Client: The target is a CinA C-terminal domain-containing protein from Propionibacteriales.

Target sequence: MSEKPLAQIVGETLVTRQLTLSTSESITGGQLGATITSVPGASRYYLGGVVVYDTEQKARIGGVSRSVLKSHGVISEQTAIEMVMGVQELTGSDYALATSGVAGPDPQEGHPPGEVWIAAVGPRVGTHEPSPLALRYEFGGDRLQIRDQTVSAALTMLLSLLDPAEREQNGRVTR

Starting binder sequence: SKKAEDLAELASYIAEFAEYIGQILANIENNKGIDEKFEKGLTKIVEREVKNFGKFVAKELKEIL

Predicted starting complex, target first:
């Protein structure tokens, strides 16, 4: 099976489509952005991101409303949606990704290690803001494994909003 | 005229939206029977976006006309 790294596939797609990307990270702590920028030429499409690891920083930097943080906590669909919309607005990117969840070993807000919300959002059309895709995952393993799986799932989620032709080139279709 | 220009701009937004939705619909087809989580998630996005963009178009038309 011949596979390119997901971050390389993402980068090639974004360059070809002349689109930009930003990230808002909690659980991944900067690992998502580091993985994206490990691809030579990432500055052509990656505008940047924020690491909003502490709850208050999600509000101060991340654009998450304090009412959502109070009523839903940091491990929630609503927070992931506001994180991804927040960084898209902050950077002006066409696409954005957000990650929030529990790496462990301790639970957080009553949520077990491995519970992760990942959100992705596509480009505005005029003044119309598209709805984000937000999905809940339950990853196994230790802290590093949970973060690694989160990065992979986020890049996969982004590709699901972009170009189906890249999936066929990776040999996922019958041969 | 101003009205004609606004209608042309709205038409361009409709075209951009159709392209975006078309990409998502293609990904729903490509994930059919492979990844049910993404298939379901993308389907919900399409349903929600068609409804919301329809409201956007209706509002813009009312303001133009």
């Amino acid at each position: 099976m011949s596979e390119k790294p997901l971050a390389q596939i993402v980068g090639e797609t974004l360059v070809t489509r002349q689109l930009t990307l930003s990230t808002s990270e909690s659980i991944t702590g900067g690992q998502l952005g580091a993985t994206i920028t490990s691809v030579p030429g990432a500055s052509r499409y990656y505008l940047g991101g924020v690491v909003v690891y502490d709850t208050e920083q999600k509000a101060r930097i991340g654009g998450v409303s304090r009412s959502v943080l109070k009523s839903h906590g940091v491990i929630s669909e609503q927070t992931a949606i506001e994180m991804v919309m927040g960084v898209q607005e902050l950077t002006g990117s066409d696409y954005a990704l957000a990650t929030s969840g529990v790496a462990g070993p301790d639970p957080q807000e009553g949520h077990p290690p491995g519970e992760v919300w990942i959100a992705a959002v596509g480009p505005r059309v005029g003044t119309h803001e598209p709805s984000p895709l937000a999905l809940r995952y339950e990853f196994g393993g230790d802290r590093l494994q949970i973060r690694d799986q989160t990065v992979s799932a986020a890049l996969t989620m982004l590709l699901s909003l972009l170009d189906p032709a890249e999936r066929e080139q990776n040999g996922r279709v019958t041969r | 005229s101003k009205k004609a220009e606004d209608l042309a701009e709205l038409a361009s937004y409709i075209a951009e939206f159709a392209e975006y939705i078309g990409q998502i619909l293609a990904n729903i087809e490509n994930n059919k029977g492979i990844d049910e989580k993404f298939e379901k998630g993308l389907t919900k996005i399409v349903e929600r976006e068609v409804k919301n963009f329809g409201k956007f178009v209706a509002k813009e038309l009312k303001e133009i006309l």

Consultant: All structures and binding outcomes here are computed predictions rather than experimental measurements.

Client: How does the binder mutant Y20H+N30E+F38Y compare with the start?

Consultant: It ranks far worse. In the parent, Y20 on helix 1 rests against target loop residues G122 and P123, N30 grazes target P164, and F38 on helix 2 sits among target L135, T156, M157 and S160. The mutant has no reliable placement. A hydroxyl at 38 may suit that largely nonpolar patch poorly, but any of the mutations could be responsible.

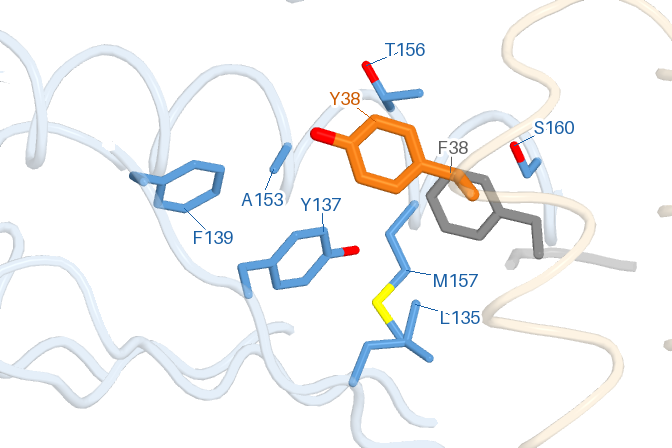
F38Y near target L135, T156, M157 and S160, with the old side chain gray, the new one orange and target residues blue. The close-ups each come from a single predicted structure, whose polar contacts are dashed; some don't hold up in repeat predictions, and the text doesn't count them.

Client: What about F17M+I45L+E49R?

Consultant: The calculation strongly disfavors it. Binder F17 has no steady partner, I45 touches target L133, and E49 hydrogen bonds to target H128 and S131. No dependable complex is predicted afterward. Arginine cannot accept hydrogen bonds as glutamate does, which makes E49R a plausible cause.

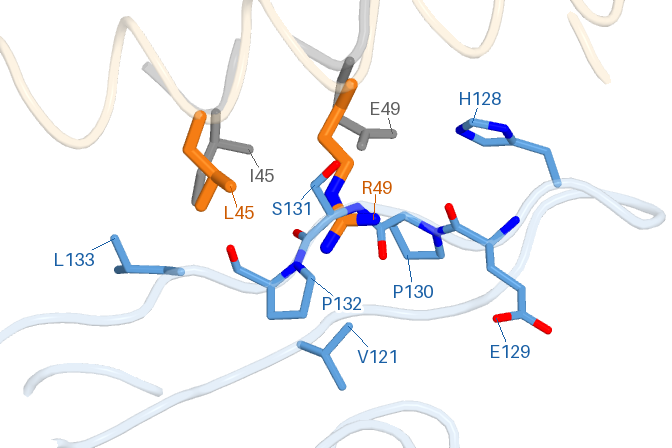
E49R and I45L overlaid on the parent's pose, near target H128, S131 and L133.

Client: And F17L+G41Y+F56N?

Consultant: This is expected to reduce affinity greatly. G41 on binder helix 2 just brushes target L133 and L135, while F56 lies against target T127 and H128. The mutant's position is uncertain. Tyrosine may crowd the target strand where glycine leaves room, though its effect is not isolated.

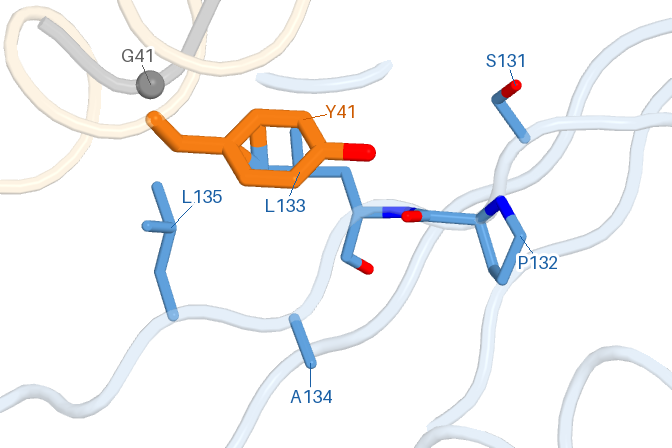
G41Y beside target L133, A134 and L135.

Client: What does E49Y do alone?

Consultant: It ranks far worse, with no convincing bound arrangement. The parent's glutamate lies against target P130 and hydrogen bonds to H128 and to both the side chain and backbone of S131. A bulky, neutral tyrosine probably cannot reproduce the carboxylate's hold on this loop.

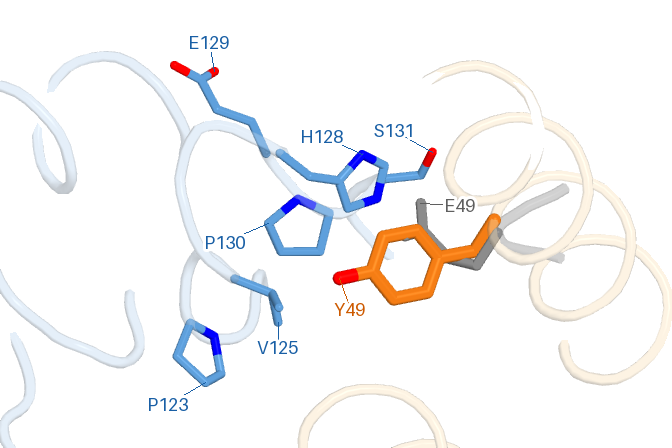
E49Y overlaid on the parent's pose, near target H128, P130 and S131.

Client: And L42K?

Consultant: It is heavily disfavored by the calculation. L42 on binder helix 2 leans on target S160, close to L133 and L161, and the lysine mutant cannot be placed confidently. The likely cost is burying a charge among those leucines.

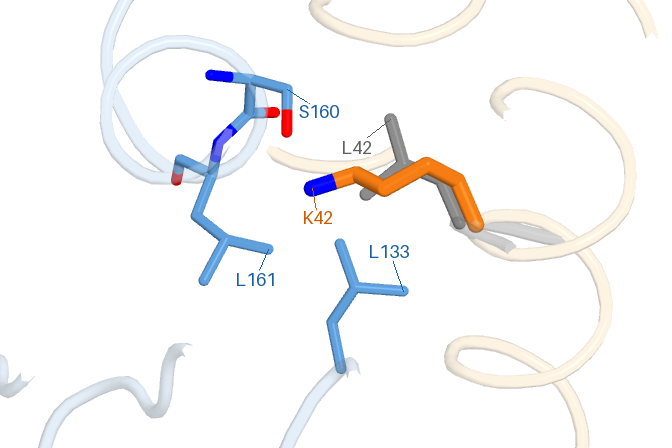
L42K overlaid on the parent's pose, near target L133, S160 and L161.

Client: How does Y20E+Q23W fare?

Consultant: It ranks far worse. Binder Y20 covers target G122 and P123, while Q23, a turn along helix 1, skims target R17, Y95, L161 and L162. The mutant has no clear pose. Losing an aromatic face against proline could explain that, as could the bulk of tryptophan.

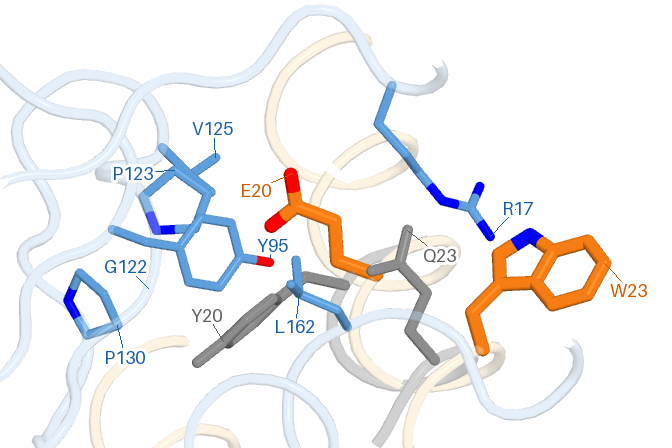
Y20E and Q23W overlaid on the parent's pose, near target R17, Y95, G122, P123 and L162.

Client: What happens with Y13E+N31M+I45H?

Consultant: It ranks about the same, so the parent stays. On binder helix 1, Y13 lies against target V125 and G126, whereas E13 meets G126 and hydrogen bonds to T127. H45 keeps the contact with target L133, and position 31 has no steady partner either way. Elsewhere, binder E16 gains a hydrogen bond to the target G126 backbone, while K37 loses its packing against target L135 and Y137. The gains and losses may cancel.

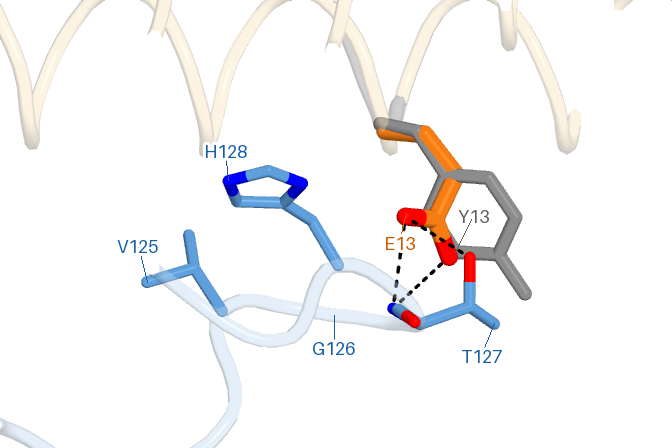
Y13E near target V125, G126 and T127, with the parent overlaid on the mutant's pose.

Client: And F38R+F56T?

Consultant: The pair is expected to reduce affinity sharply. It removes the binder's rings from beside target L135 and M157 and from target T127 and H128, and no trustworthy pose remains. A charged arginine in the nonpolar patch is a reasonable suspect, though F56T may contribute.

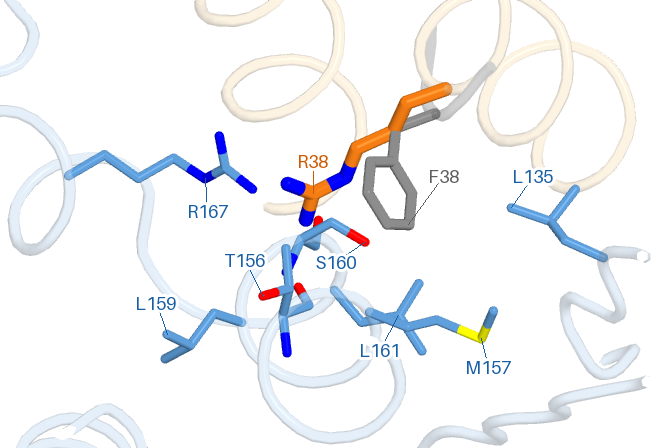
F38R overlaid on the parent's pose, near target L135, M157 and S160.

Client: What about F38A+L42V+I45K?

Consultant: It ranks worse. These positions form a hydrophobic stripe on binder helix 2, facing target L133, L135, M157 and S160. Shrinking the first two and charging the third probably weakens that packing, but the mutant's placement is too uncertain to show new contacts.

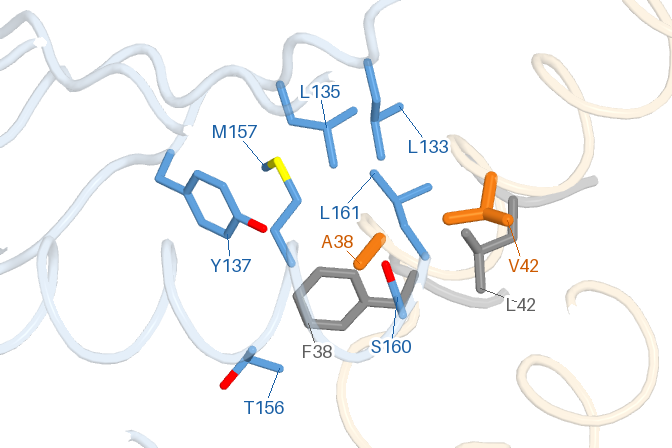
F38A and L42V near target L133, L135, M157 and S160.

Client: How does N27H do?

Consultant: The calculation strongly disfavors it. N27 on binder helix 1 hydrogen bonds to the target S160 backbone and nestles against P164. Histidine yields no reliable complex, perhaps because its rigid ring fits this spot poorly.

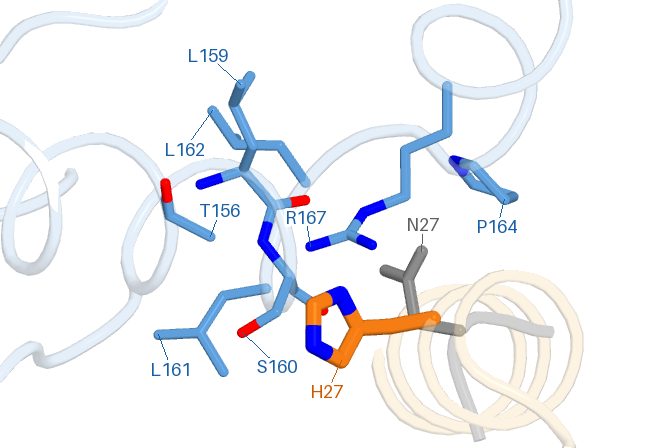
N27H overlaid on the parent's pose, near target S160 and P164.

Client: What about F38M+F56Q?

Consultant: It ranks about level with the parent, which is kept. Binder M38 retains phenylalanine's contacts with target L135, M157 and S160, losing only T156, so a flexible nonpolar side chain seems an adequate substitute. Q56 has no lasting contact where F56 meets target T127 and H128, suggesting that this ring is not essential here. Elsewhere, binder Y13 and L42 pick up target H128 and L133 respectively, while binder E16 and R48 let go of target V125 and S131.

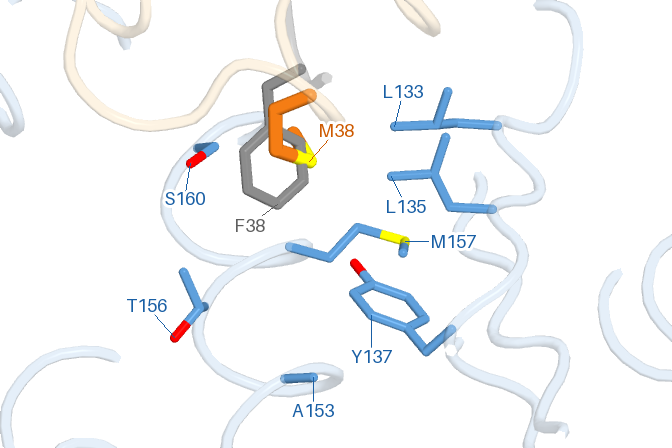
F38M near target L135, T156, M157 and S160.

Client: And Y20H+N27T?

Consultant: This ranks far worse, with no settled pose. Histidine offers target G122 and P123 a smaller, more polar ring, and threonine may be too short for asparagine's bond to the target S160 backbone. Y20H again appears in a mutant that fares badly, but its effect is not isolated.

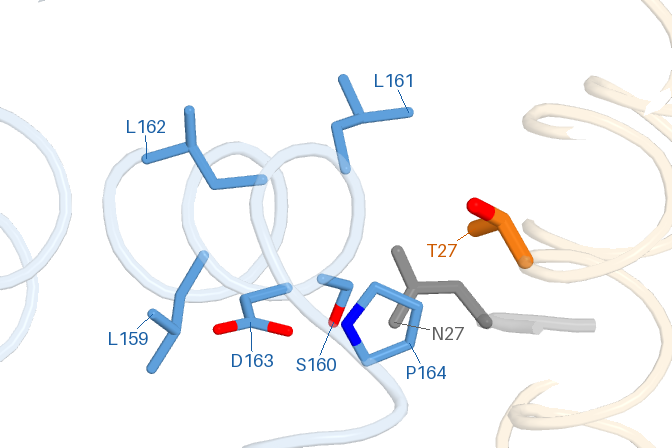
N27T near target S160, L161 and P164.

Client: What does N27I do?

Consultant: It ranks far better and becomes the parent. Binder I27 gives up the hydrogen bond to target S160 and instead fits against L161 while keeping P164. The binder shifts: Y13 leaves target V125 and G126, and E16 trades target V125 for G126 and hydrogen bonds to T127. Nonpolar packing and the new seating plausibly outweigh the lost bond, in a way the more polar histidine and threonine may not manage.

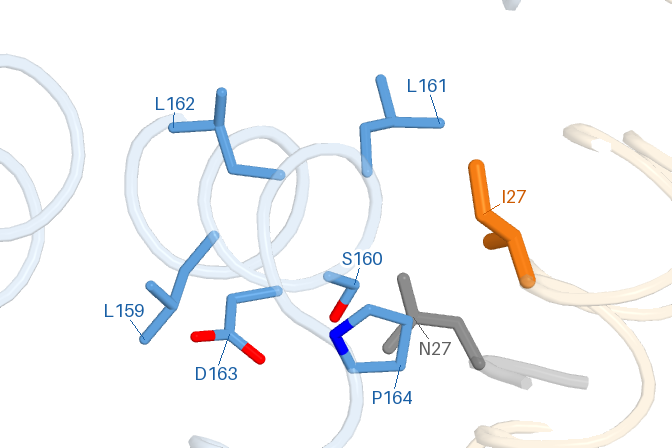
N27I near target S160, L161 and P164.

Client: On that parent, what about F17Y+F38W+L42E?

Consultant: It is expected to reduce affinity greatly. In the shifted parent, F17 touches target H128, F38 and L42 both meet target L133 and L161, and F38 also reaches L135, M157 and S160. The mutant cannot be positioned reliably. A charge at 42 would echo the trouble with L42K, and tryptophan may be too large at 38, but the effects cannot be separated.

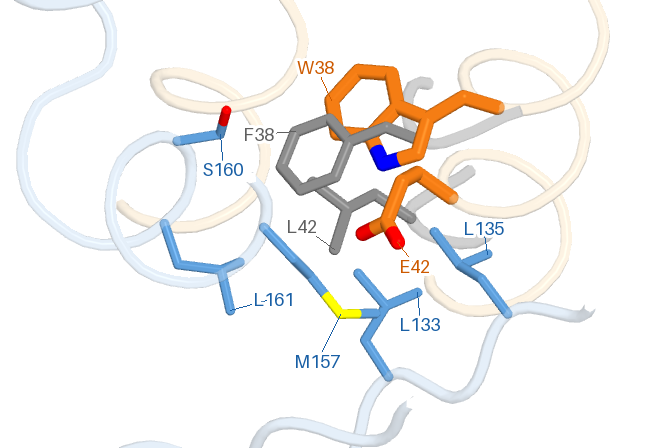
F38W and L42E overlaid on the parent's pose, near target L133, L135, M157 and L161.

Client: And I27N+N30L+F38L?

Consultant: It is favored by the calculation and becomes the parent. The restored N27 hydrogen bonds to the backbones of target S160 and L162, and to R167. L30 puts a nonpolar side chain against target P164 in place of an amide, while L38 keeps only S160 of phenylalanine's target partners. The pose shifts again, returning binder Y13 and E16 to target V125. Since isoleucine outranks asparagine in the starting background, the best choice at 27 seems to depend on its neighbors, and no single mutation can take the credit.

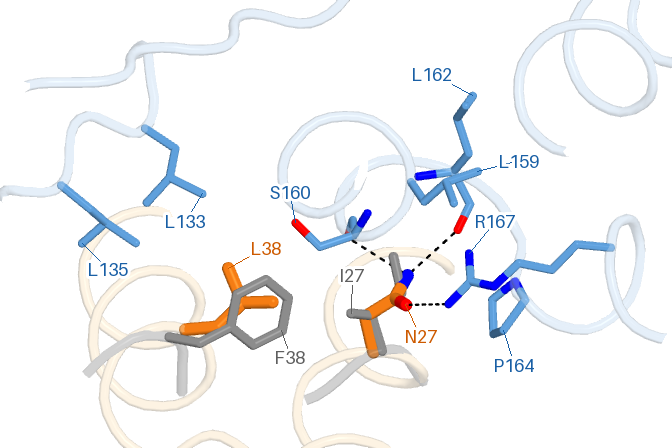
I27N and F38L near target S160, L162, P164 and R167, with the parent overlaid on the mutant's pose.

Client: How does Q23N+I45L fare?

Consultant: It is expected to enhance affinity and is carried forward. The shorter N23 stays against target L162 and D163 but loses glutamine's hydrogen bonds to target R17 and the D163 backbone. Position 45 switches from target L133 to S131. Further along helix 2, binder R48 gains a hydrogen bond to the target P132 backbone, N52 gains one to target S131, and F56 meets target T127. A closer fit along that loop may outweigh the lost bonds, though neither mutation is isolated.

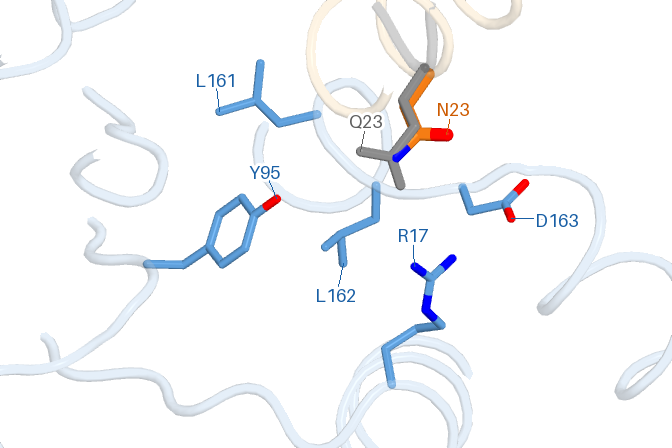
Q23N near target R17, L162 and D163.

Client: Which design is best overall?

Consultant: That one, which differs from the start by Q23N+N30L+F38L+I45L. It ranks far better than the start, and its interface is predicted with confidence.

Its sequence: SKKAEDLAELASYIAEFAEYIGNILANIELNKGIDEKLEKGLTKLVEREVKNFGKFVAKELKEIL

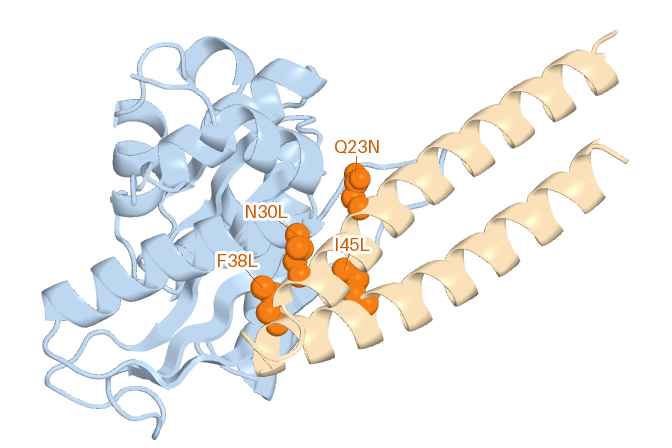
The whole final complex, with the target pale blue, the binder pale orange and side chains that differ from the start as orange spheres.

Client: So what does this target want from a binder?

Consultant: On helix 2, the predictions favor glutamate at 49 to hydrogen bond with target H128 and S131, supported by binder R48 and N52. F53 and F56 cover the target loop from V125 to H128, and K37 reaches the target R136 backbone. The predictions also favor leucine at 38, 42 and 45, facing target S160, L133 and S131, with phenylalanine or methionine also tolerated at 38.

On helix 1, they favor keeping Y20 against target G122 and P123, with a small amide at 23 and leucine at 30 against target P164. Position 27 takes isoleucine for packing or asparagine for hydrogen bonding, depending on its surroundings.

The clearest things to avoid are lysine at 42, tyrosine at 49 and histidine at 27. Combined mutants also argue, less firmly, against replacing Y20, adding bulk at 41, or putting a charged, tiny or oversized side chain at 38.